Our target is the sulfur carrier subunit of molybdopterin synthase from Planctomycetota, a small protein that delivers sulfur during molybdenum cofactor synthesis. The site is mostly loops, rich in proline, with a few residues from neighbouring strands, and the binder is an antibody Fv. Nothing here has been measured: every structure and every outcome is a computed prediction.

The target sequence: MKTAVKLFALARQLAGQDEIQVDLPPGATVAQLRSAVSEQYPALAELASRSLFAVDANYATDQTPVPPSAVLACIPPVSGG

The starting antibody, numbered sequentially along each chain rather than by an antibody convention: VH: EVQLVESGGGLVQPGGSLRLSCAASGFSISDAAIHWVRQAPGKGLEWVGLIIPDYGTQIYDPKFQDRATISADNSKNTAYLQMNSLRAEDTAVYYCARNQIFRLAYWGQGTLVTVSS VL: DIQMTQSPSSLSASVGDRVTITCRASRDIYKYLNWYQQKPGKAPKVLIYYADNLEEGVPSRFSGSGSGTDYTLTISSLQPEDFATYYCLQYYTNLRTFGQGTKVEIK

The predicted pose of the binder on its target:
Amino acid sequence: MKTAVKLFALARQLAGQDEIQVDLPPGATVAQLRSAVSEQYPALAELASRSLFAVDANYATDQTPVPPSAVLACIPPVSGG
Amino acid sequence: EVQLVESGGGLVQPGGSLRLSCAASGFSISDAAIHWVRQAPGKGLEWVGLIIPDYGTQIYDPKFQDRATISADNSKNTAYLQMNSLRAEDTAVYYCARNQIFRLAYWGQGTLVTVSS
Amino acid sequence: DIQMTQSPSSLSASVGDRVTITCRASRDIYKYLNWYQQKPGKAPKVLIYYADNLEEGVPSRFSGSGSGTDYTLTISSLQPEDFATYYCLQYYTNLRTFGQGTKVEIK
Repeated sequence: MKTAVKLFALARQLAGQDEIQVDLPPGATVAQLRSAVSEQYPALAELASRSLFAVDANYATDQTPVPPSAVLACIPPVSGG
Repeated sequence: EVQLVESGGGLVQPGGSLRLSCAASGFSISDAAIHWVRQAPGKGLEWVGLIIPDYGTQIYDPKFQDRATISADNSKNTAYLQMNSLRAEDTAVYYCARNQIFRLAYWGQGTLVTVSS
Repeated sequence: DIQMTQSPSSLSASVGDRVTITCRASRDIYKYLNWYQQKPGKAPKVLIYYADNLEEGVPSRFSGSGSGTDYTLTISSLQPEDFATYYCLQYYTNLRTFGQGTKVEIK
């Protein structure tokens, strides 16, 4: 299942595009989304490990399920740490 | 405290247009998902669409996409629903709602639009 | 396109009764279903999200269950404030679909 992920800040710069498409199984969690971004877009792998993901404009935990209807975003940390 | 207040309802003639406002307080609409839902008198709920202003994203139910526009003005912290070519079946209470993970958790009180000659 | 069918369309019950309301989807929606309560003249209020998670502030007499195509809202002991119309909502697809509603009335 192809799922769109909006990219911001450094993630957009590293990917060279505003949005990526990732393959996710039904019932995938944000943890699986993070892994899919890292595996399918290697240029984003290290950044994805440190980024927050949002589900319908709400920050989510790794345990949060991802509905196919969700508008997803990868939001890198703004203050390095 | 999160609040949403719809306004702009009233009597509209068939073929006319409506422009409804959803004024938000207690949060910024720029990084929120705002939905529009309507309910005809004595009928069930009907989803119209959503906007996420910071994402540049609008999604519509296809039955409305030809004549509905959802927009936002971040400086006024307000979302809008514009609908054209109104018919009697567009008579409804129109709600805006803020999405949280999976659910529409905060709703306005609604504004009534009546389409009648 | 996913059709949502609620059963029953209405019911009459007494305070203290156990009430069950069902939603059936035309295909698997993978628990992407919410339950909303609406009282006359008021906006809807979410009770249950993701099939079986209770929203903060909602009394524990409300519960949700189900998977696949069949989902149930249960009120274990009906209270006077629970007389309302209840809606399910699927959000598995971008075309969010409400059920037609179930009106719970005083017997």

At the outset, heavy-chain I52, Y55 and T57 gather around the target's V71, with Y55 also covering F8, A57 and A73. The third heavy-chain loop, CDR-H3, lies along the target from V55 to P67. Light-chain tyrosines meet the target's P26 and the stretch from P65 to S69. We compare each mutant with the incumbent, the best design so far.

We begin with heavy-chain N99H, which leaves the ranking about the same. The asparagine hydrogen-bonds through its backbone to the target's N58. Histidine keeps that bond and adds packing against the target's D56, while heavy-chain F102 loses touch with the target's P67. The exchange brings no net benefit, so asparagine stays.

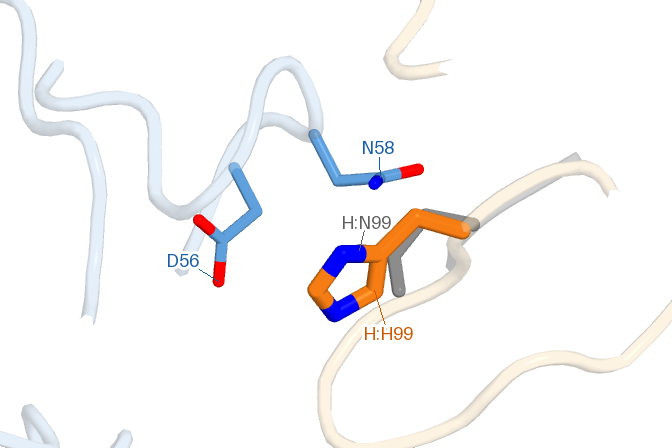
Heavy-chain N99H beside target D56 and N58, with the old side chain in gray, the new one in orange and target residues in blue. Only one of the repeated predictions is pictured each time, with dashes for its possible hydrogen bonds; the discussion ignores those that don't recur across predictions.

Heavy-chain I101L is predicted to weaken binding. Isoleucine nestles among the target's V55, N58, A60 and T64, whereas the leucine mutant cannot be placed reliably on the target. The two residues are equally large and similarly hydrophobic, so shape is the likely issue: this spot seems to suit a side chain that branches close to the backbone.

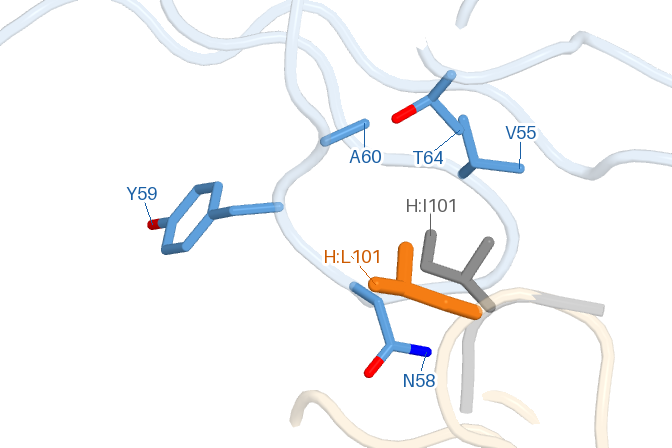
Heavy-chain I101L with target V55, N58, Y59, A60 and T64.

Next door, heavy-chain Q100E makes no appreciable difference to the ranking. Glutamine only grazes the target's N58, and so does glutamate, so the new charge finds no partner. Elsewhere, heavy-chain Y55 lets go of the target's A57, and heavy-chain I101 of the target's V55. We keep glutamine.

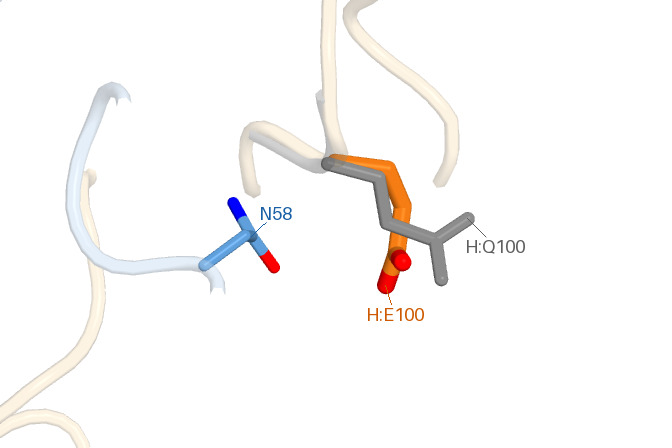
Heavy-chain Q100E near target N58.

With heavy-chain N99K, the modelled interface improves. Lysine preserves the backbone bond to the target's N58, packs against D56 and forms a salt bridge with it. Light-chain R96 also gains a hydrogen bond to the backbone of target S69, while heavy-chain F102 leaves target P67. Histidine reached D56 too, without benefit, which suggests that the charge pairing is what matters. This mutant becomes the incumbent.

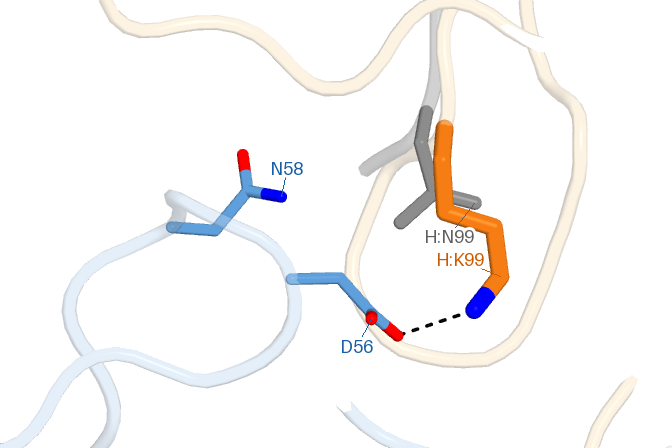
Heavy-chain N99K with target D56 and N58.

Heavy-chain A33I is expected to reduce affinity sharply. This CDR-H1 alanine just brushes the target's D56 and A57, and with isoleucine in its place no dependable binding arrangement emerges. A light contact can look like room to grow, but here the extra bulk probably crowds the target or the adjacent antibody loops.

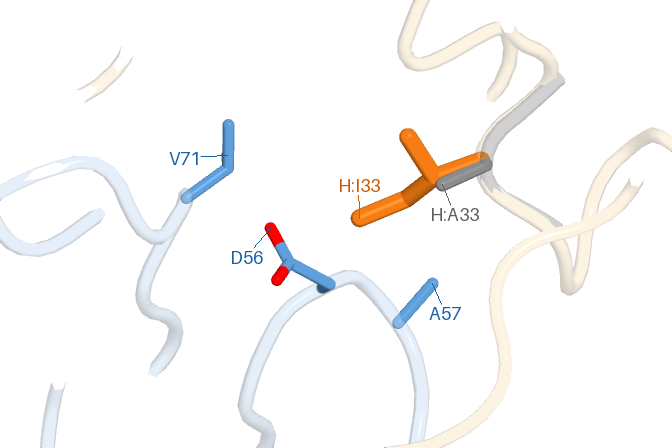
Heavy-chain A33I, overlaid on the earlier design's pose, with target D56, A57 and V71.

Now heavy-chain K99D, which ranks far lower. Where lysine offers a salt bridge to the target's D56 and a backbone bond to N58, aspartate leaves the complex without a trustworthy pose. The natural reading is repulsion between neighbouring carboxylates. That fits the series at this position: neutral residues are tolerated, a positive one helps and a negative one hurts.

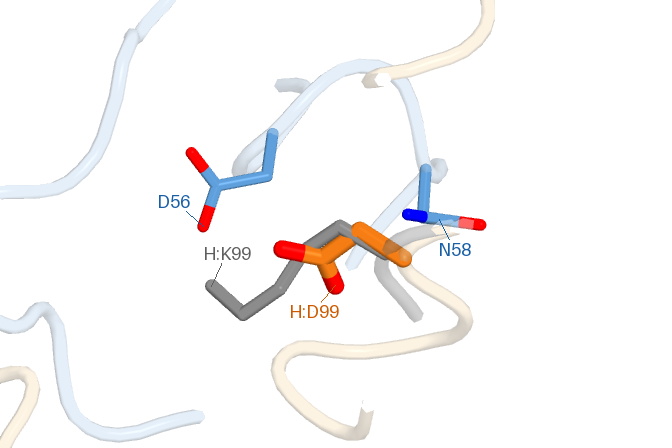
Heavy-chain K99D, overlaid on the earlier design's pose, with target D56 and N58.

Over in CDR-L3, light-chain R96N is predicted to strengthen binding. Arginine hydrogen-bonds to the backbone of target S69, whereas asparagine makes no lasting contact with the target. Some packing disappears as well: heavy-chain F102 against target T64, light-chain Y32 against target P68, and light-chain Y91 against target P67. These losses do not explain the gain. We carry the edit forward alongside heavy-chain K99.

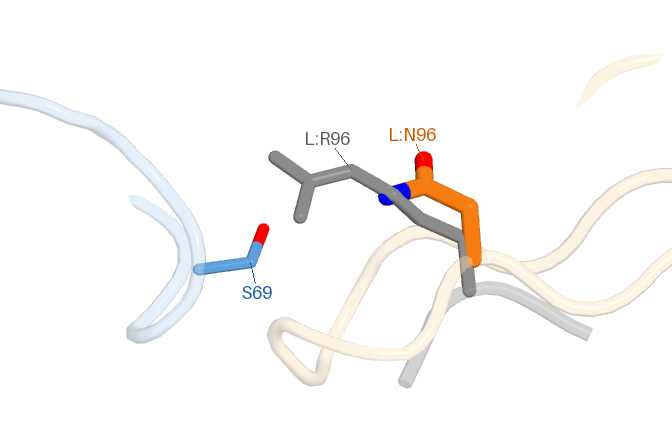
Light-chain R96N near target S69.

In the same loop we have light-chain T93R, and the modelled interface deteriorates badly. Threonine only skims the target's S69, yet the arginine mutant has no well-defined placement. A long, charged side chain may be hard to accommodate beside light-chain Y92, whose backbone pairs with that serine.

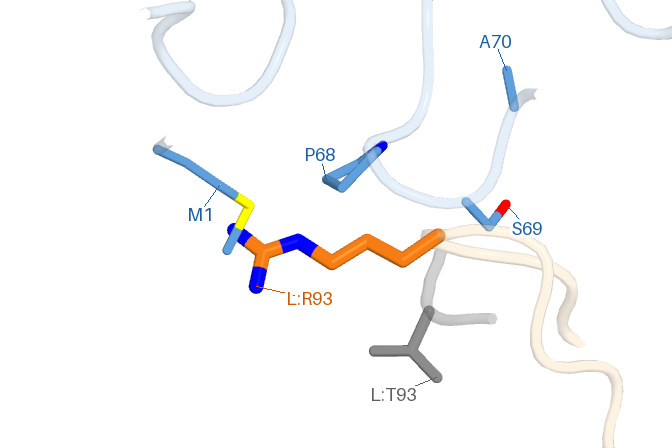
Light-chain T93R, overlaid on the earlier design's pose, with target M1, P68, S69 and A70.

Heavy-chain F102I ranks much lower than the incumbent. Phenylalanine rests on the target's P65; isoleucine instead packs on P67 and makes a backbone hydrogen bond to D56. Light-chain Y32 also leaves target P65, picking up P68 and a hydrogen bond to the backbone of G27, and light-chain Y91 regains target P67. Aromatic rings stack well on proline, so losing that cover on P65 may cost more than all the new contacts return.

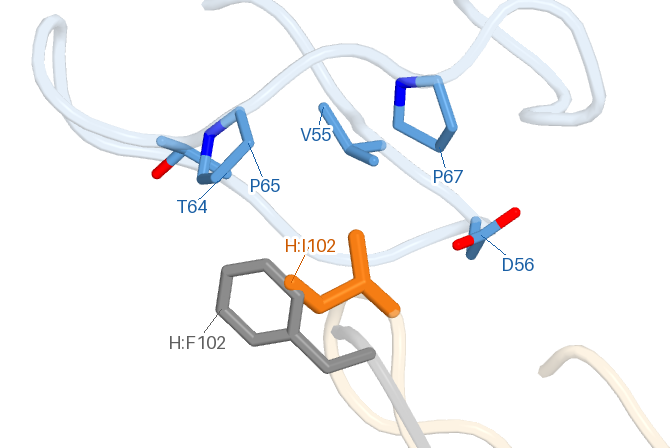
Heavy-chain F102I with target V55, D56, T64, P65 and P67.

For light-chain T93V, predicted affinity is essentially unchanged. Valine has nearly the shape of threonine and stays at the fringe, faintly touching the target's M1 as well as S69. Heavy-chain I101 recovers target V55 and light-chain Y91 recovers target P67, while heavy-chain Y55 gives up a contact it has acquired with target K6. The threonine hydroxyl appears dispensable, but the incumbent stands.

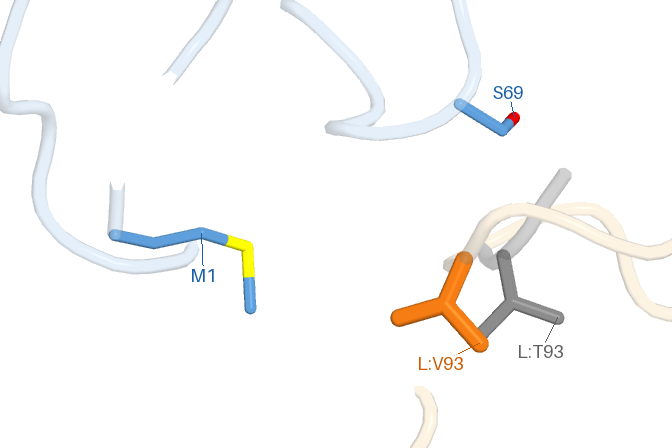
Light-chain T93V near target M1 and S69.

Heavy-chain P53L, in CDR-H2, is expected to enhance affinity. Neither proline nor leucine makes a persistent contact with the target, so the contacts offer no explanation. Removing proline's backbone constraint might let the loop present its neighbours, heavy-chain I52 and Y55, more favorably, but that is conjecture. The edit joins the incumbent.

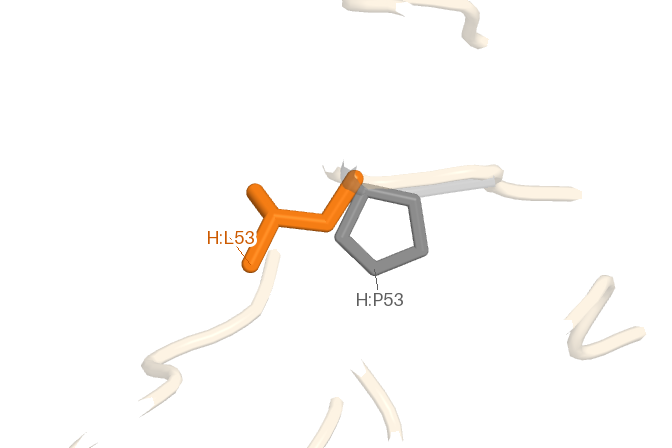
Heavy-chain P53L, with no target residue near enough to be drawn.

Further along that loop, heavy-chain Y55S is predicted to weaken binding severely. The tyrosine spreads across the target's K6, F8, A57, V71 and A73, a largely nonpolar patch. With serine, the antibody finds no convincing position. Serine still has a hydroxyl, so the missing ring is the probable cause.

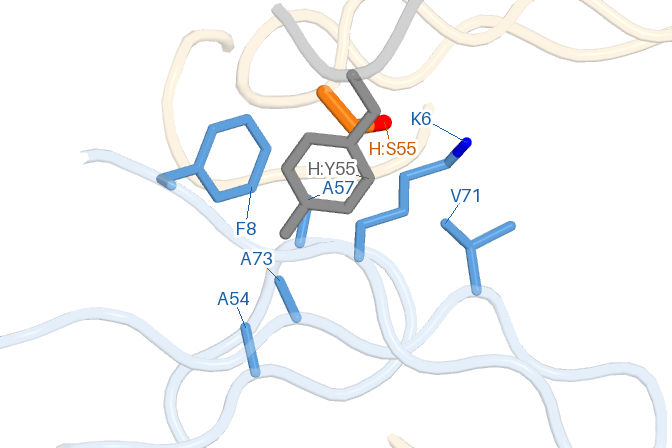
Heavy-chain Y55S with target K6, F8, A54, A57, V71 and A73.

Light-chain T93H ranks lower. In the current incumbent, threonine has no consistent target contact; histidine lightly touches the target's S69, and heavy-chain I101 again reaches target V55. Those contacts do not account for the drop. Taken with valine and arginine, however, the result suggests that this position prefers a compact side chain.

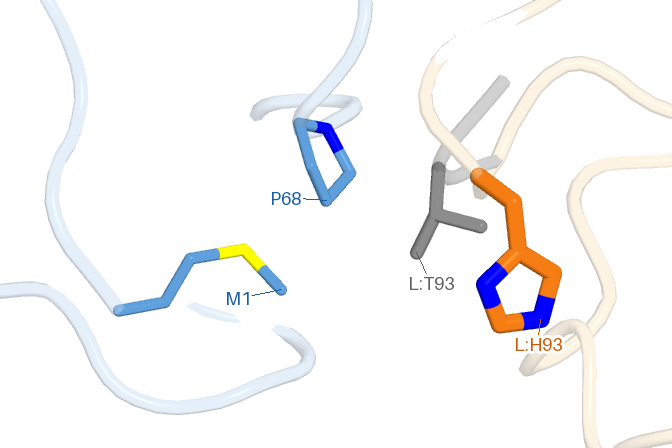
Light-chain T93H near target M1 and P68.

With heavy-chain A33V, the modelled interface deteriorates greatly. Alanine's glancing contact with the target's D56 and A57 gives way to a complex with no reliable arrangement, just as it does with isoleucine. Apparently even a modest branched side chain is too much for this space.

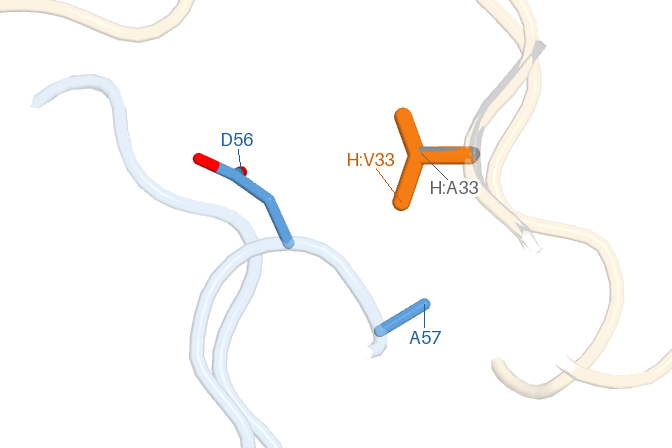
Heavy-chain A33V, overlaid on the earlier design's pose, with target D56 and A57.

Heavy-chain Y55D is expected to reduce affinity steeply. The tyrosine's broad contact with the target's K6, F8, A57, V71 and A73 is gone, and no credible pose replaces it. Aspartate could in principle pair with K6, but nothing here supports that. As with serine, a short polar group seems unable to stand in for a ring on this patch.

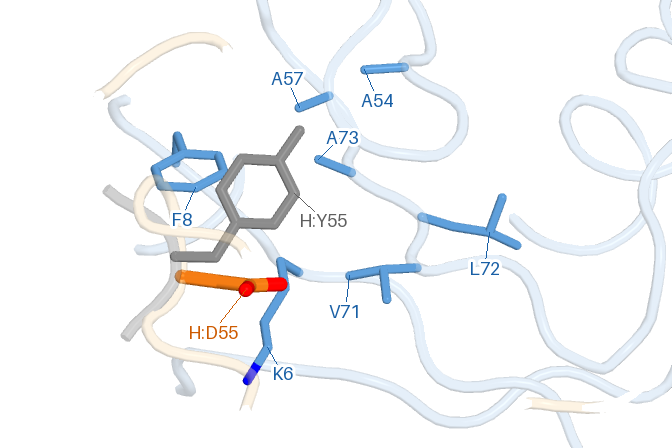
Heavy-chain Y55D, overlaid on the earlier design's pose, with target K6, F8, A54, A57, V71, L72 and A73.

That leaves the incumbent carrying heavy-chain N99K and P53L and light-chain R96N as the best design overall. It ranks far higher than the start, and its interface is predicted with confidence.

Its sequence: VH: EVQLVESGGGLVQPGGSLRLSCAASGFSISDAAIHWVRQAPGKGLEWVGLIILDYGTQIYDPKFQDRATISADNSKNTAYLQMNSLRAEDTAVYYCARKQIFRLAYWGQGTLVTVSS VL: DIQMTQSPSSLSASVGDRVTITCRASRDIYKYLNWYQQKPGKAPKVLIYYADNLEEGVPSRFSGSGSGTDYTLTISSLQPEDFATYYCLQYYTNLNTFGQGTKVEIK

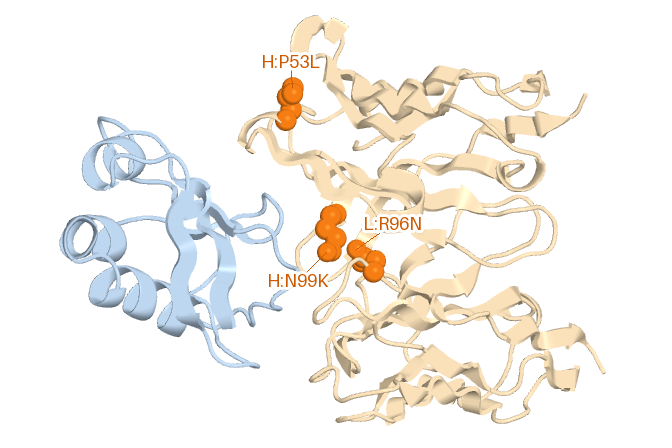
The whole final complex, with the target in pale blue, the antibody in pale orange and the side chains that differ from the start as orange spheres.

So what does this target want from a binder? The predictions favor a positive charge at heavy-chain 99, paired with the target's D56, with the backbone bond to N58 preserved. They favor an aromatic ring at heavy-chain 55 over the patch around target F8 and V71, another at heavy-chain 102 on target P65, and isoleucine at heavy-chain 101 against target N58, A60 and T64. Leucine at heavy-chain 53 and asparagine at light-chain 96 are also preferred, although neither holds a steady target contact.

The rest of the modelled interface is carried by residues we have not varied. Heavy-chain I52 and T57 flank the target's V71, while light-chain Y30, Y32, Y50, Y91 and Y92 cover target prolines and hydrogen-bond to V66 and S69.

What the predictions disfavor is an acid at heavy-chain 99, a short polar residue at heavy-chain 55, and even plausible hydrophobic swaps at heavy-chain 101 and 102. They also argue against adding bulk where the antibody only just meets the target, favoring alanine at heavy-chain 33 and a compact threonine or valine at light-chain 93.